# Editing a Nanobody Against a DUF3592 Domain Protein from Granulicella

The target is a DUF3592 domain-containing protein from Granulicella, and the binder is a nanobody.

Target sequence, numbered from the first residue shown: MSVFSLVDFFPRFLRSRKREAALKLAANWPVLTAKLLTSIVVPKDIAAEEGSVLQAMQVESAYYFTLDGNYYGGHARSIPLSDSEAHRLVPQLAEDTPIQIRYNPQNPDETHTFATDNPGFPYVIWPM

Starting nanobody, also numbered straight along the chain: QVQLQESGGGLVQPGGSLRLSCAASGRTSRVLFQGWFRQAPGKGREFVASIFVPEGSTDYTDSVKGRFTISRDNAKNTMYLQMNNLKPEDTATYYCARATEIGDRRDPENYDHWGQGTQVTVSS

A model of the two together, with the target as the first chain:
């Protein structure tokens, strides 16, 4: 059984609470269809039991959208995948592939993608 | 690594025309904006024109609308600026630039690759 120290628990707990609050705010943002730009494979370190680290991969997809003639952008990432699985997905993510995103109407540079908005997307979107 | 080289500048009389070229060479990332900026002595770089590459949309600063046309030749990896009805206030060093991230297409700080510049001088 892995037990982290009390010093590590408070910062992790506060980050988790901030993350949950941010997701709740983003869930109320307007939805629009953005278009994919590039998709690449990036490494993702995953904490394993007993403090070790496993390296997985994520597909990271850049997207853009327009509001009132201005361009805005953001990124989505897949759930962690094996290296071979991530590389097999990239060819399925052509430029202009639609993706549903949410944006903060008071600051459209702030965006988020929800898996539940994108059930047919080629990968399962990571909730972060 | 991309390298950008402008050409086509020179001395021209008011009302004349020039066509600037921006040839790109080397390994490139996905390009989102290609733009022209200009700088007169003692001033900052001023936005002139840009293309958003994925859609081909263009934008121009007000003082050049109707006189300047930005275009691209994808096969030659070259961007152009056709400058017609040139005026003395168009005198400047002209720079081509590329941006690889989404951002304000008129802000020179959004652009991450720059050419060395070509001089355009408009005088009688």
């Amino acid at each position: 059984m892995s037990v982290f120290s009390l010093v590590d628990f408070f910062p992790r707990f506060l980050r988790s609470r901030k993350r949950e609050a941010a997701l709740k705010l983003a869930a109320n943002w307007p939805v629009l269809t953005a278009k994919l730009l590039t998709s690449i494979v990036v490494p993702k370190d995953i904490a394993a039991e007993e403090g070790s680290v496993l390296q997985a991969m994520q597909v990271e997809s850049a997207y853009y959208f327009t509001l009132d003639g201005n361009y805005y952008g953001g990124h989505a990432r897949s759930i962690p995948l094996s290296d071979s699985e991530a590389h097999r997905l990239v060819p399925q993510l052509a430029e202009d592939t639609p993706i549903q995103i949410r944006y903060n109407p008071q600051n459209p540079d702030e965006t988020h993608t929800f898996a539940t908005d994108n059930p047919g997307f080629p990968y399962v979107i990571w909730p972060m | 690594q991309v390298q950008l080289q402008e050409s086509g500048g020179g001395l021209v009389q008011p009302g004349g025309s020039l066509r600037l070229s921006c040839a790109a060479s080397g390994r490139t990332s996905r390009v989102l904006f290609q733009g022209w900026f200009r700088q007169a002595p003692g001033k900052g770089r001023e936005f002139v024109a840009s293309i958003f590459v994925p859609e081909g949309s263009t934008d121009y600063t007000d003082s050049v609308k109707g006189r300047f046309t930005i275009s691209r030749d994808n096969a030659k990896n070259t961007m152009y600026l056709q400058m017609n009805n040139l005026k003395p206030e168009d005198t400047a060093t002209y720079y081509c630039a590329r941006a690889t991230e989404i951002g304000d297409r008129r802000d020179p700080e959004n652009y991450d690759h720059w050419g060395q510049g070509t001089q355009v001088t408009v005088s009688s």

Every verdict on binding below comes from a computed score for the modelled interface, and the structures are models too; nothing here was measured.

## 1. R30N, P54Y and I102L

The first variant carried three replacements, one in each binding loop. In CDR1, the binder's R30 formed a salt bridge with the target's E95. In CDR2, P54 only grazed the target's L37 and Y64. In CDR3, I102 lay against a largely greasy patch: L37, Y64, Y71, Y72 and G73.

Together they were predicted to be strongly deleterious, so the starting design remained the best. The model settled on no reliable placement, which leaves no new contacts to read. Leucine is about as greasy as isoleucine, so a likelier factor is N30, which has no charge to offer E95.

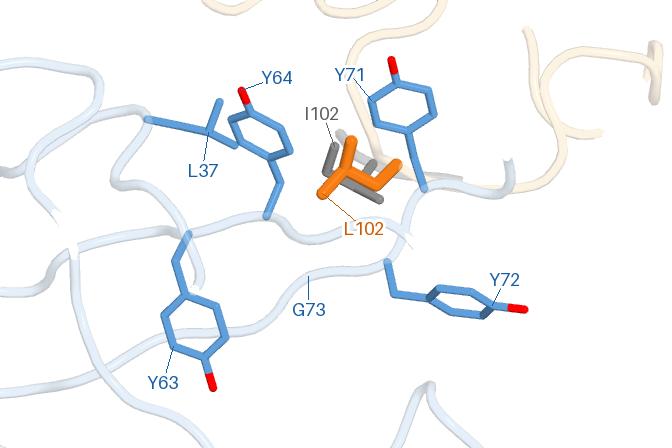
Close-up of I102L near the target's L37, Y64, Y71 and Y72, with the old side chain in gray, the new one in orange and the target's residues in blue. In every panel, a dashed line is a polar contact in that particular model; the text counts only contacts that most of the models share.

## 2. F33L, F52I and I102Y

Next came two aromatic residues and the same isoleucine. F33 in CDR1 rested on the target's Y71, while F52 in CDR2 rested on Y64 and Y71. I102 still covered its patch from L37 to G73.

This variant, too, was predicted to be strongly deleterious, and it was dropped. Its pose was too uncertain to show what the new side chains touched. Perhaps the loss of two aromatic rings beside the target's tyrosines mattered most, though the trial can't separate the three replacements.

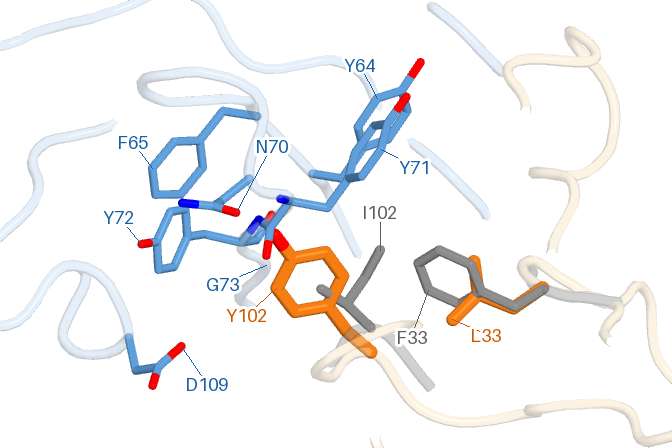
Close-up of F33L and I102Y, laid onto the earlier design's pose, near the target's Y64, Y71, Y72 and G73.

## 3. R30H, E55M and I102H

Here R30, the partner of E95, became histidine, and I102 became histidine as well. The third replacement fell on E55 in CDR2, a busy residue: it formed a salt bridge with the target's K35, hydrogen-bonded to Y64 and Y71, and lay against both tyrosines.

The set was predicted to be deleterious, though less severely than the previous two, and the starting design still stood. No dependable pose emerged. One plausible reason is that methionine has no negative charge with which to answer K35.

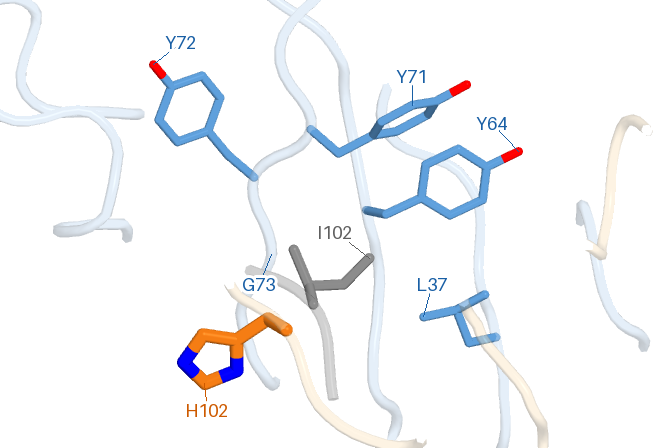
Close-up of I102H, laid onto the earlier design's pose, near the target's L37, Y64, Y71 and Y72.

## 4. F33M, S57A and R105G

All three of these binder residues met the same target residue, Y71. F33 rested on it, S57 in CDR2 hydrogen-bonded to it, and R105 in CDR3 just brushed it.

Strongly deleterious was the prediction, and nothing was carried forward. The model could not place the variant with confidence. The likely cost is that alanine lacks the hydroxyl serine could use for hydrogen bonding, and methionine lacks phenylalanine's ring.

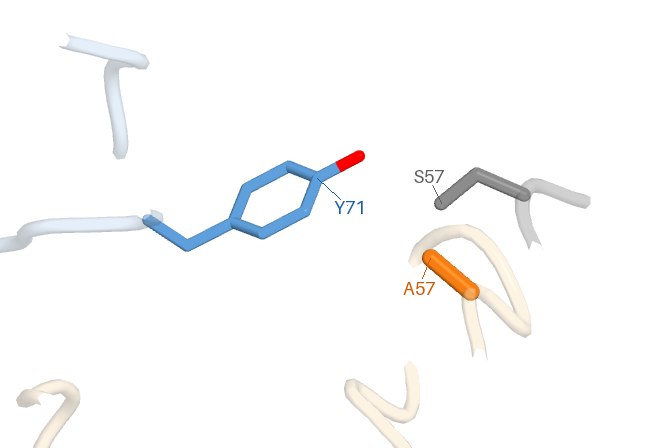
Close-up of S57A near the target's Y71.

## 5. R30N, L32Y and E55K

R30N returned, now with two new partners. L32 in CDR1 sat against the target's L37, one greasy side chain on another. E55 again stood opposite K35 and touched Y64 and Y71.

As a group, the replacements were predicted to be deleterious, and the best design so far was still the starting one. Contacts could not be read from the uncertain model. Charge offers a simple inference: K55 would set a positive side chain against the target's positive K35.

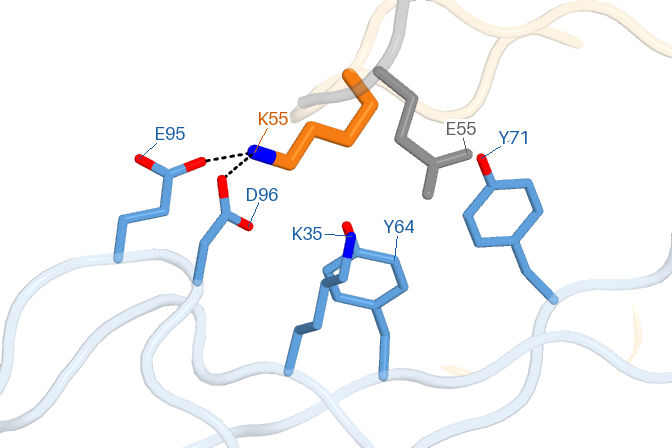
Close-up of E55K near the target's K35, Y64, Y71 and E95.

## 6. G56D, D104N and R106K

This variant moved away from the main contacts. G56 in CDR2 and D104 and R106 in CDR3 had no lasting contact with the target.

The combination was predicted to be beneficial, and it became the best design so far, so D56, N104 and K106 were carried forward. None of the three gained a lasting contact with the target either. The contacts therefore don't explain the gain, and the trial doesn't show which replacement earned it.

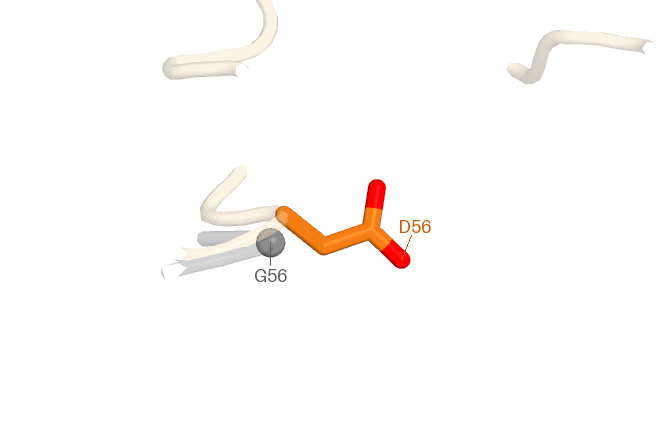
Close-up of G56D, with no target residue close enough to be drawn.

## 7. R30Y, F52V and G103H

Working from the new best, this variant replaced R30, still bridged to E95, and F52, still resting on Y64 and Y71. The third position, G103 in CDR3, made only slight contact with Y71.

The prediction was strongly deleterious, and the three were discarded. Once more the model gave no trustworthy pose. Valine is smaller than phenylalanine and has no ring, so weaker cover over the two tyrosines is a reasonable guess.

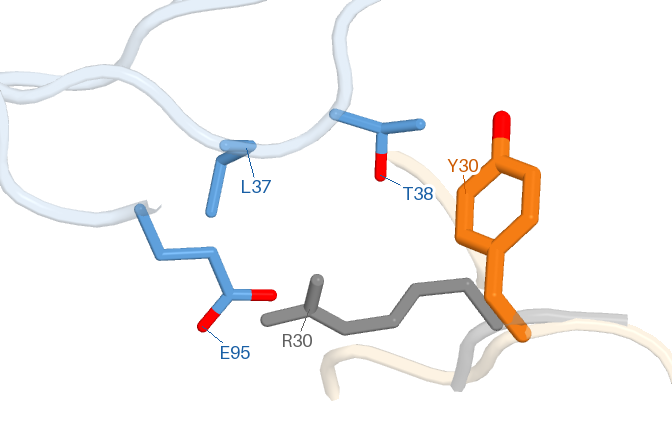
Close-up of R30Y, laid onto the earlier design's pose, near the target's L37, T38 and E95.

## 8. F52L, I102L and R105K

F52 changed again, this time to leucine. I102L came back, with I102 still spread over L37, Y64, Y71, Y72 and G73. R105, which brushed Y71, became lysine and so kept its positive charge.

This variant was also predicted to be strongly deleterious, leaving the best design unchanged. The new side chains had no reliable placement. Since leucine is greasy but not aromatic, the missing ring at position 52 may be what counted.

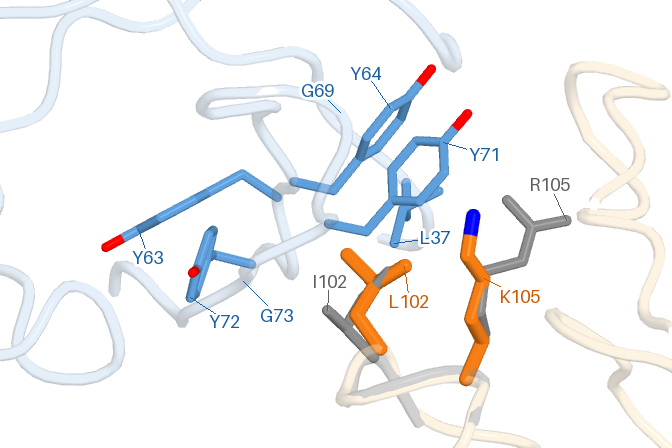
Close-up of I102L and R105K, laid onto the earlier design's pose, near the target's L37, Y64, G69, Y71 and Y72.

## 9. F52I, I102Y and R105Y

The same three positions were tested with different side chains. F52 gave up its ring for isoleucine, while I102 and R105 each gained one as tyrosine. The old contacts were as before: Y64 and Y71 for F52, the wider patch for I102, and a light touch on Y71 for R105.

Again the outcome was predicted to be strongly deleterious, and the best design held. The pose was unresolved. New rings in CDR3 evidently didn't rescue the variant, perhaps because they could not replace the one lost from CDR2.

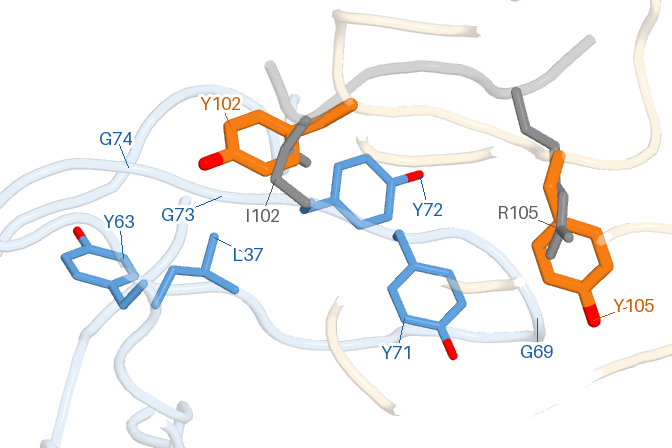
Close-up of I102Y and R105Y near the target's L37, G69, Y71, Y72 and G73.

## 10. S29V, R105Q and E109S

S29 in CDR1 and the binder's E109 in CDR3 had no lasting contact with the target. R105 had only its light touch on Y71.

Together these replacements were predicted to be strongly beneficial. V29, Q105 and S109 joined the best design so far. The side chain of Q105 now hydrogen-bonded to the target's backbone at G69 and Y71. Nearby, N104 formed a backbone-to-backbone hydrogen bond with Y71, and K106 hydrogen-bonded to N70. There were small losses: E55 gave up its hydrogen bond to Y71, and I102 its contact with Y72. Glutamine's polar, uncharged amide suits backbone hydrogen bonding, which probably helped, although V29 and S109 can't be ruled out as contributors.

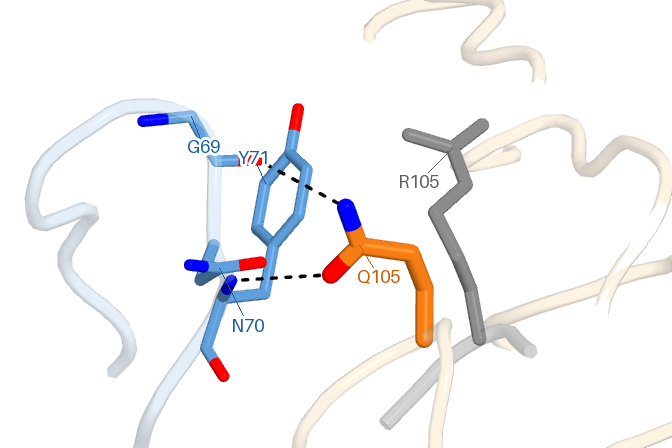
Close-up of R105Q near the target's G69, N70 and Y71.

## 11. F33H, E101D and G103Y

F33 rested on Y71, E101 in CDR3 lightly touched the target's H75, and G103 grazed Y71.

The variant was predicted to be deleterious, and the best design stayed in place. Yet this time the model showed new contacts. H33 still lay against Y71, D101 hydrogen-bonded to H75, and Y103 rested on H75 and the target's D109. R30 also gained a hydrogen bond to T38, and E55 regained Y71. Against that, E55 lost its salt bridge with K35, and N104 lost its backbone bond with Y71. The broken charge pair may have outweighed the gains.

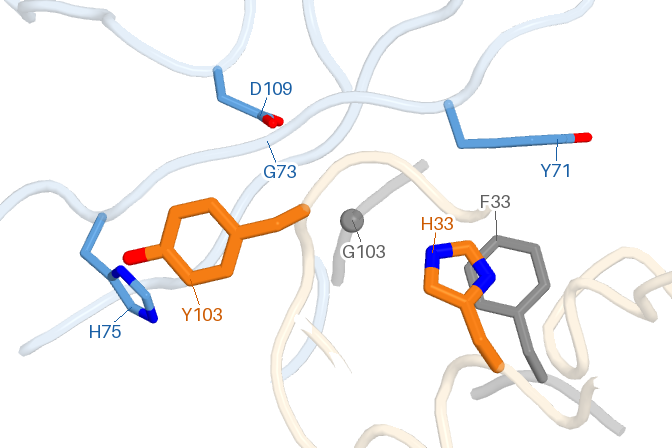
Close-up of F33H and G103Y near the target's Y71, G73, H75 and D109.

## 12. Q34E, G103P and K106R

Q34 in CDR1 had no lasting contact with the target. G103 touched Y71 lightly, and K106 held its hydrogen bond to N70.

The trio was predicted to be strongly deleterious and went no further. E34 touched nothing steadily, P103 met Y71 as lightly as glycine had, and I102 regained Y72. R106, however, only skimmed N70, without the hydrogen bond. That loss may have contributed, but the contacts hardly account for so large a drop.

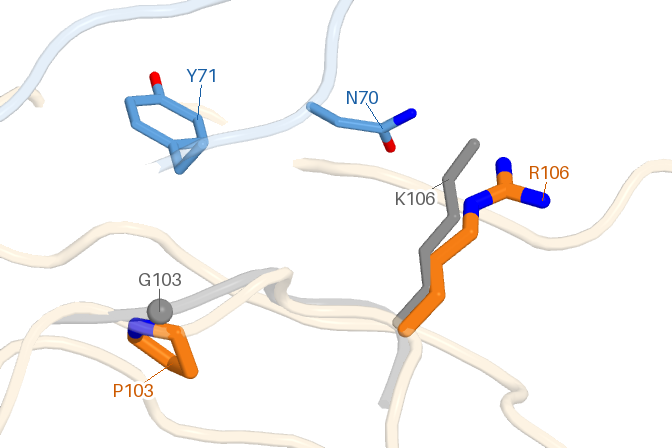
Close-up of G103P and K106R near the target's N70 and Y71.

## 13. F33Y, F52L and N104H

F33 kept its ring here but gained a hydroxyl, while F52 again became leucine. N104 rested on N70 and shared the backbone hydrogen bond with Y71.

A strongly deleterious effect was predicted, and the best design was kept. No new contacts could be trusted. The lost ring at position 52 is again a fair suspect, but the three replacements were not separated.

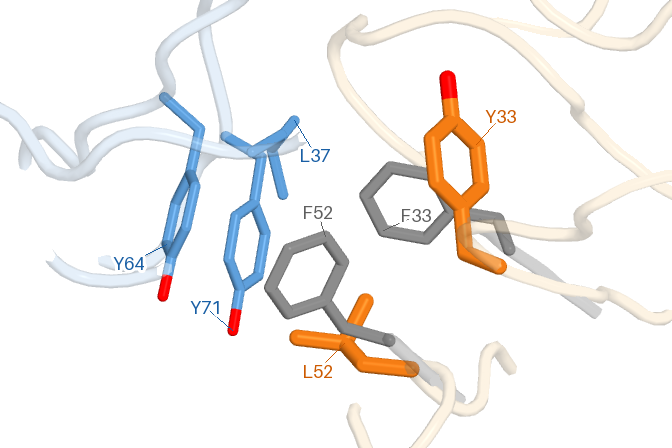
Close-up of F33Y and F52L, laid onto the earlier design's pose, near the target's L37, Y64 and Y71.

## 14. F52L, P54T and S57T

All three replacements fell in CDR2. F52 covered Y64 and Y71, P54 now lay against L37, and S57 made only passing contact with Y71.

They were predicted to be strongly deleterious, and none was retained. The modelled pose was unreliable. Threonine is more polar than proline, so P54T may have suited the greasy L37 poorly, on top of the ring lost at position 52.

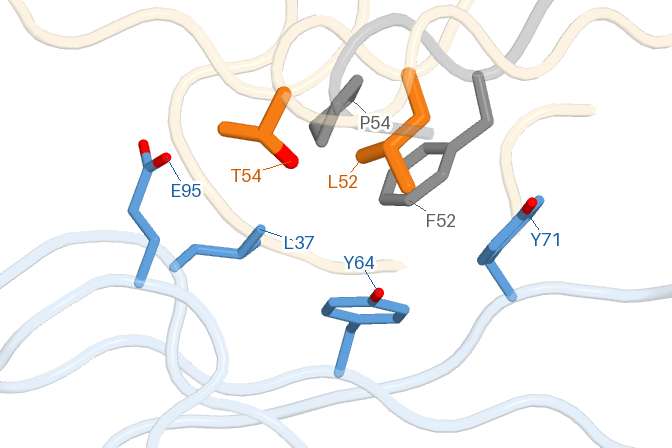
Close-up of F52L and P54T near the target's L37, Y64 and Y71.

## 15. R30W, E101T and N104S

R30 by now rested on T38 as well as bridging to E95. E101 made slight contact with H75, and N104 kept its place on N70 and its backbone bond with Y71.

The prediction came back strongly deleterious, and the best design was untouched. The model offered no firm contacts for the new residues. Tryptophan is large and aromatic but uncharged, so it could not restore the salt bridge with E95.

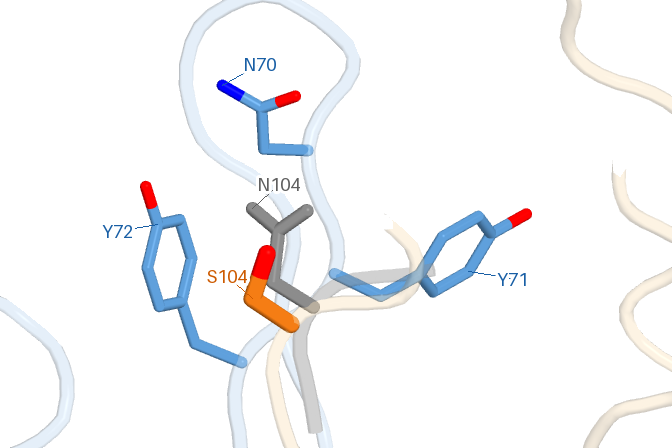
Close-up of N104S near the target's N70, Y71 and Y72.

## 16. R30E, F52Y and G103S

R30 changed from positive to negative, opposite the negative E95. F52 kept an aromatic ring as tyrosine, beside Y64 and Y71. G103, with its light touch on Y71, became serine.

Strongly deleterious, said the prediction, and the variant was rejected. There was no settled pose to inspect. Repulsion between E30 and the target's E95 is the plainest inference, though the share due to F52Y remains unknown.

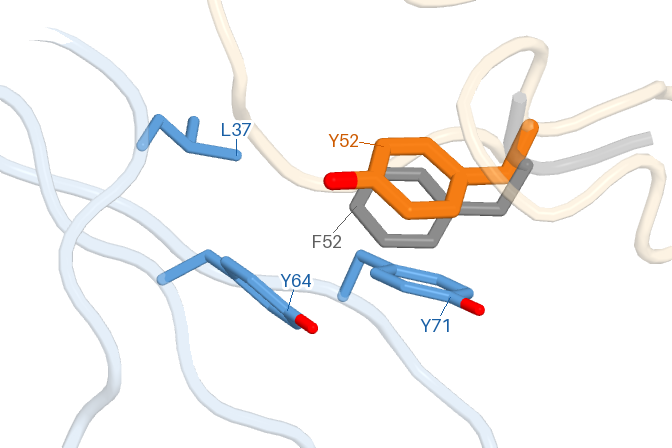
Close-up of F52Y near the target's L37, Y64 and Y71.

## 17. I102T, G103R and N104Q

I102 now lay against L37, Y64 and G73. G103 brushed Y71, and N104 held N70 and the backbone of Y71.

This variant was predicted to be strongly deleterious, so the best design did not change. The model did show contacts. T102 rested on Y64, Y71 and Y72 and formed a backbone-to-backbone hydrogen bond with G73, but it lost L37. Q104 kept the earlier contacts and added a hydrogen bond to N70 and contact with Y72. R103 touched Y71 and the target's D109 lightly, and R30 gained a hydrogen bond to T38, while K106 lost its bond to N70. Threonine is more polar than isoleucine, which may explain the poorer match to L37.

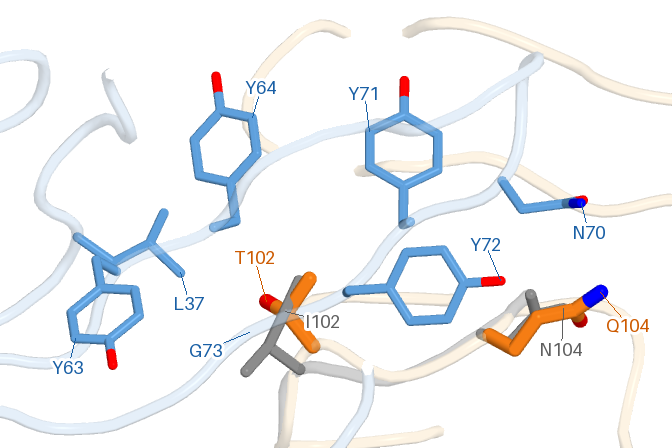
Close-up of I102T and N104Q near the target's L37, Y64, N70, Y71 and Y72.

## What this target wants from a binder

The best design overall was the one reached in trial 10, carrying S29V, G56D, D104N, R105Q, R106K and E109S. It was predicted to be far better than the starting nanobody.

Final nanobody: QVQLQESGGGLVQPGGSLRLSCAASGRTVRVLFQGWFRQAPGKGREFVASIFVPEDSTDYTDSVKGRFTISRDNAKNTMYLQMNNLKPEDTATYYCARATEIGNQKDPSNYDHWGQGTQVTVSS

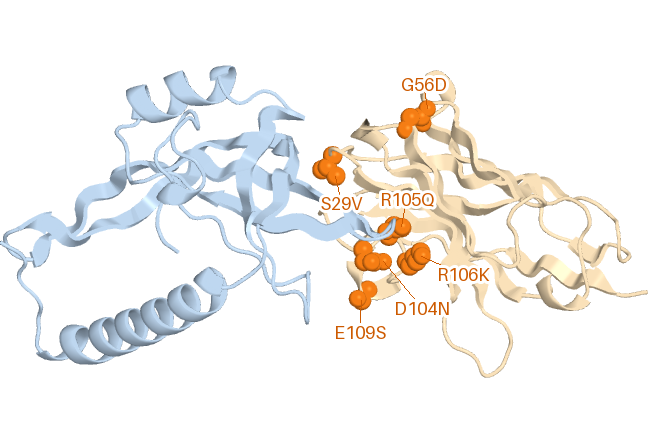
The whole final complex, with the target in pale blue, the binder in pale orange and the side chains that differ from the start as orange spheres.

The predictions favor a binder that matches both charge and grease on this surface. At position 30, they favor a positive side chain facing E95: asparagine, histidine, tyrosine, tryptophan and glutamate all appeared in losing variants. At position 55, a negative side chain suits K35, and neither methionine nor lysine did well.

The greasy and aromatic contacts deserve similar care. F52 sits on Y64 and Y71, and every variant that replaced it was predicted to be strongly deleterious, even with tyrosine. F33 on Y71, L32 and P54 on L37, and I102 across L37, Y64 and G73 are also best left alone. Leucine at 102 fared no better than polar or aromatic choices, so greasiness alone may not be enough there.

Along the stretch from G69 to Y71, polar residues in CDR3 look useful: N104, Q105 and K106 all hydrogen-bond there in the final model. Glycine, lysine and tyrosine at 105 came only in losing sets. G103 is best kept, since five different replacements there all sat in losing variants.

Nearly every lesson keeps some doubt, because the replacements came in threes and none was tested alone. The gains came from sets that left the main charged and aromatic contacts in place and changed residues at the edges. For this target, the predictions favor keeping that core and adjusting around it.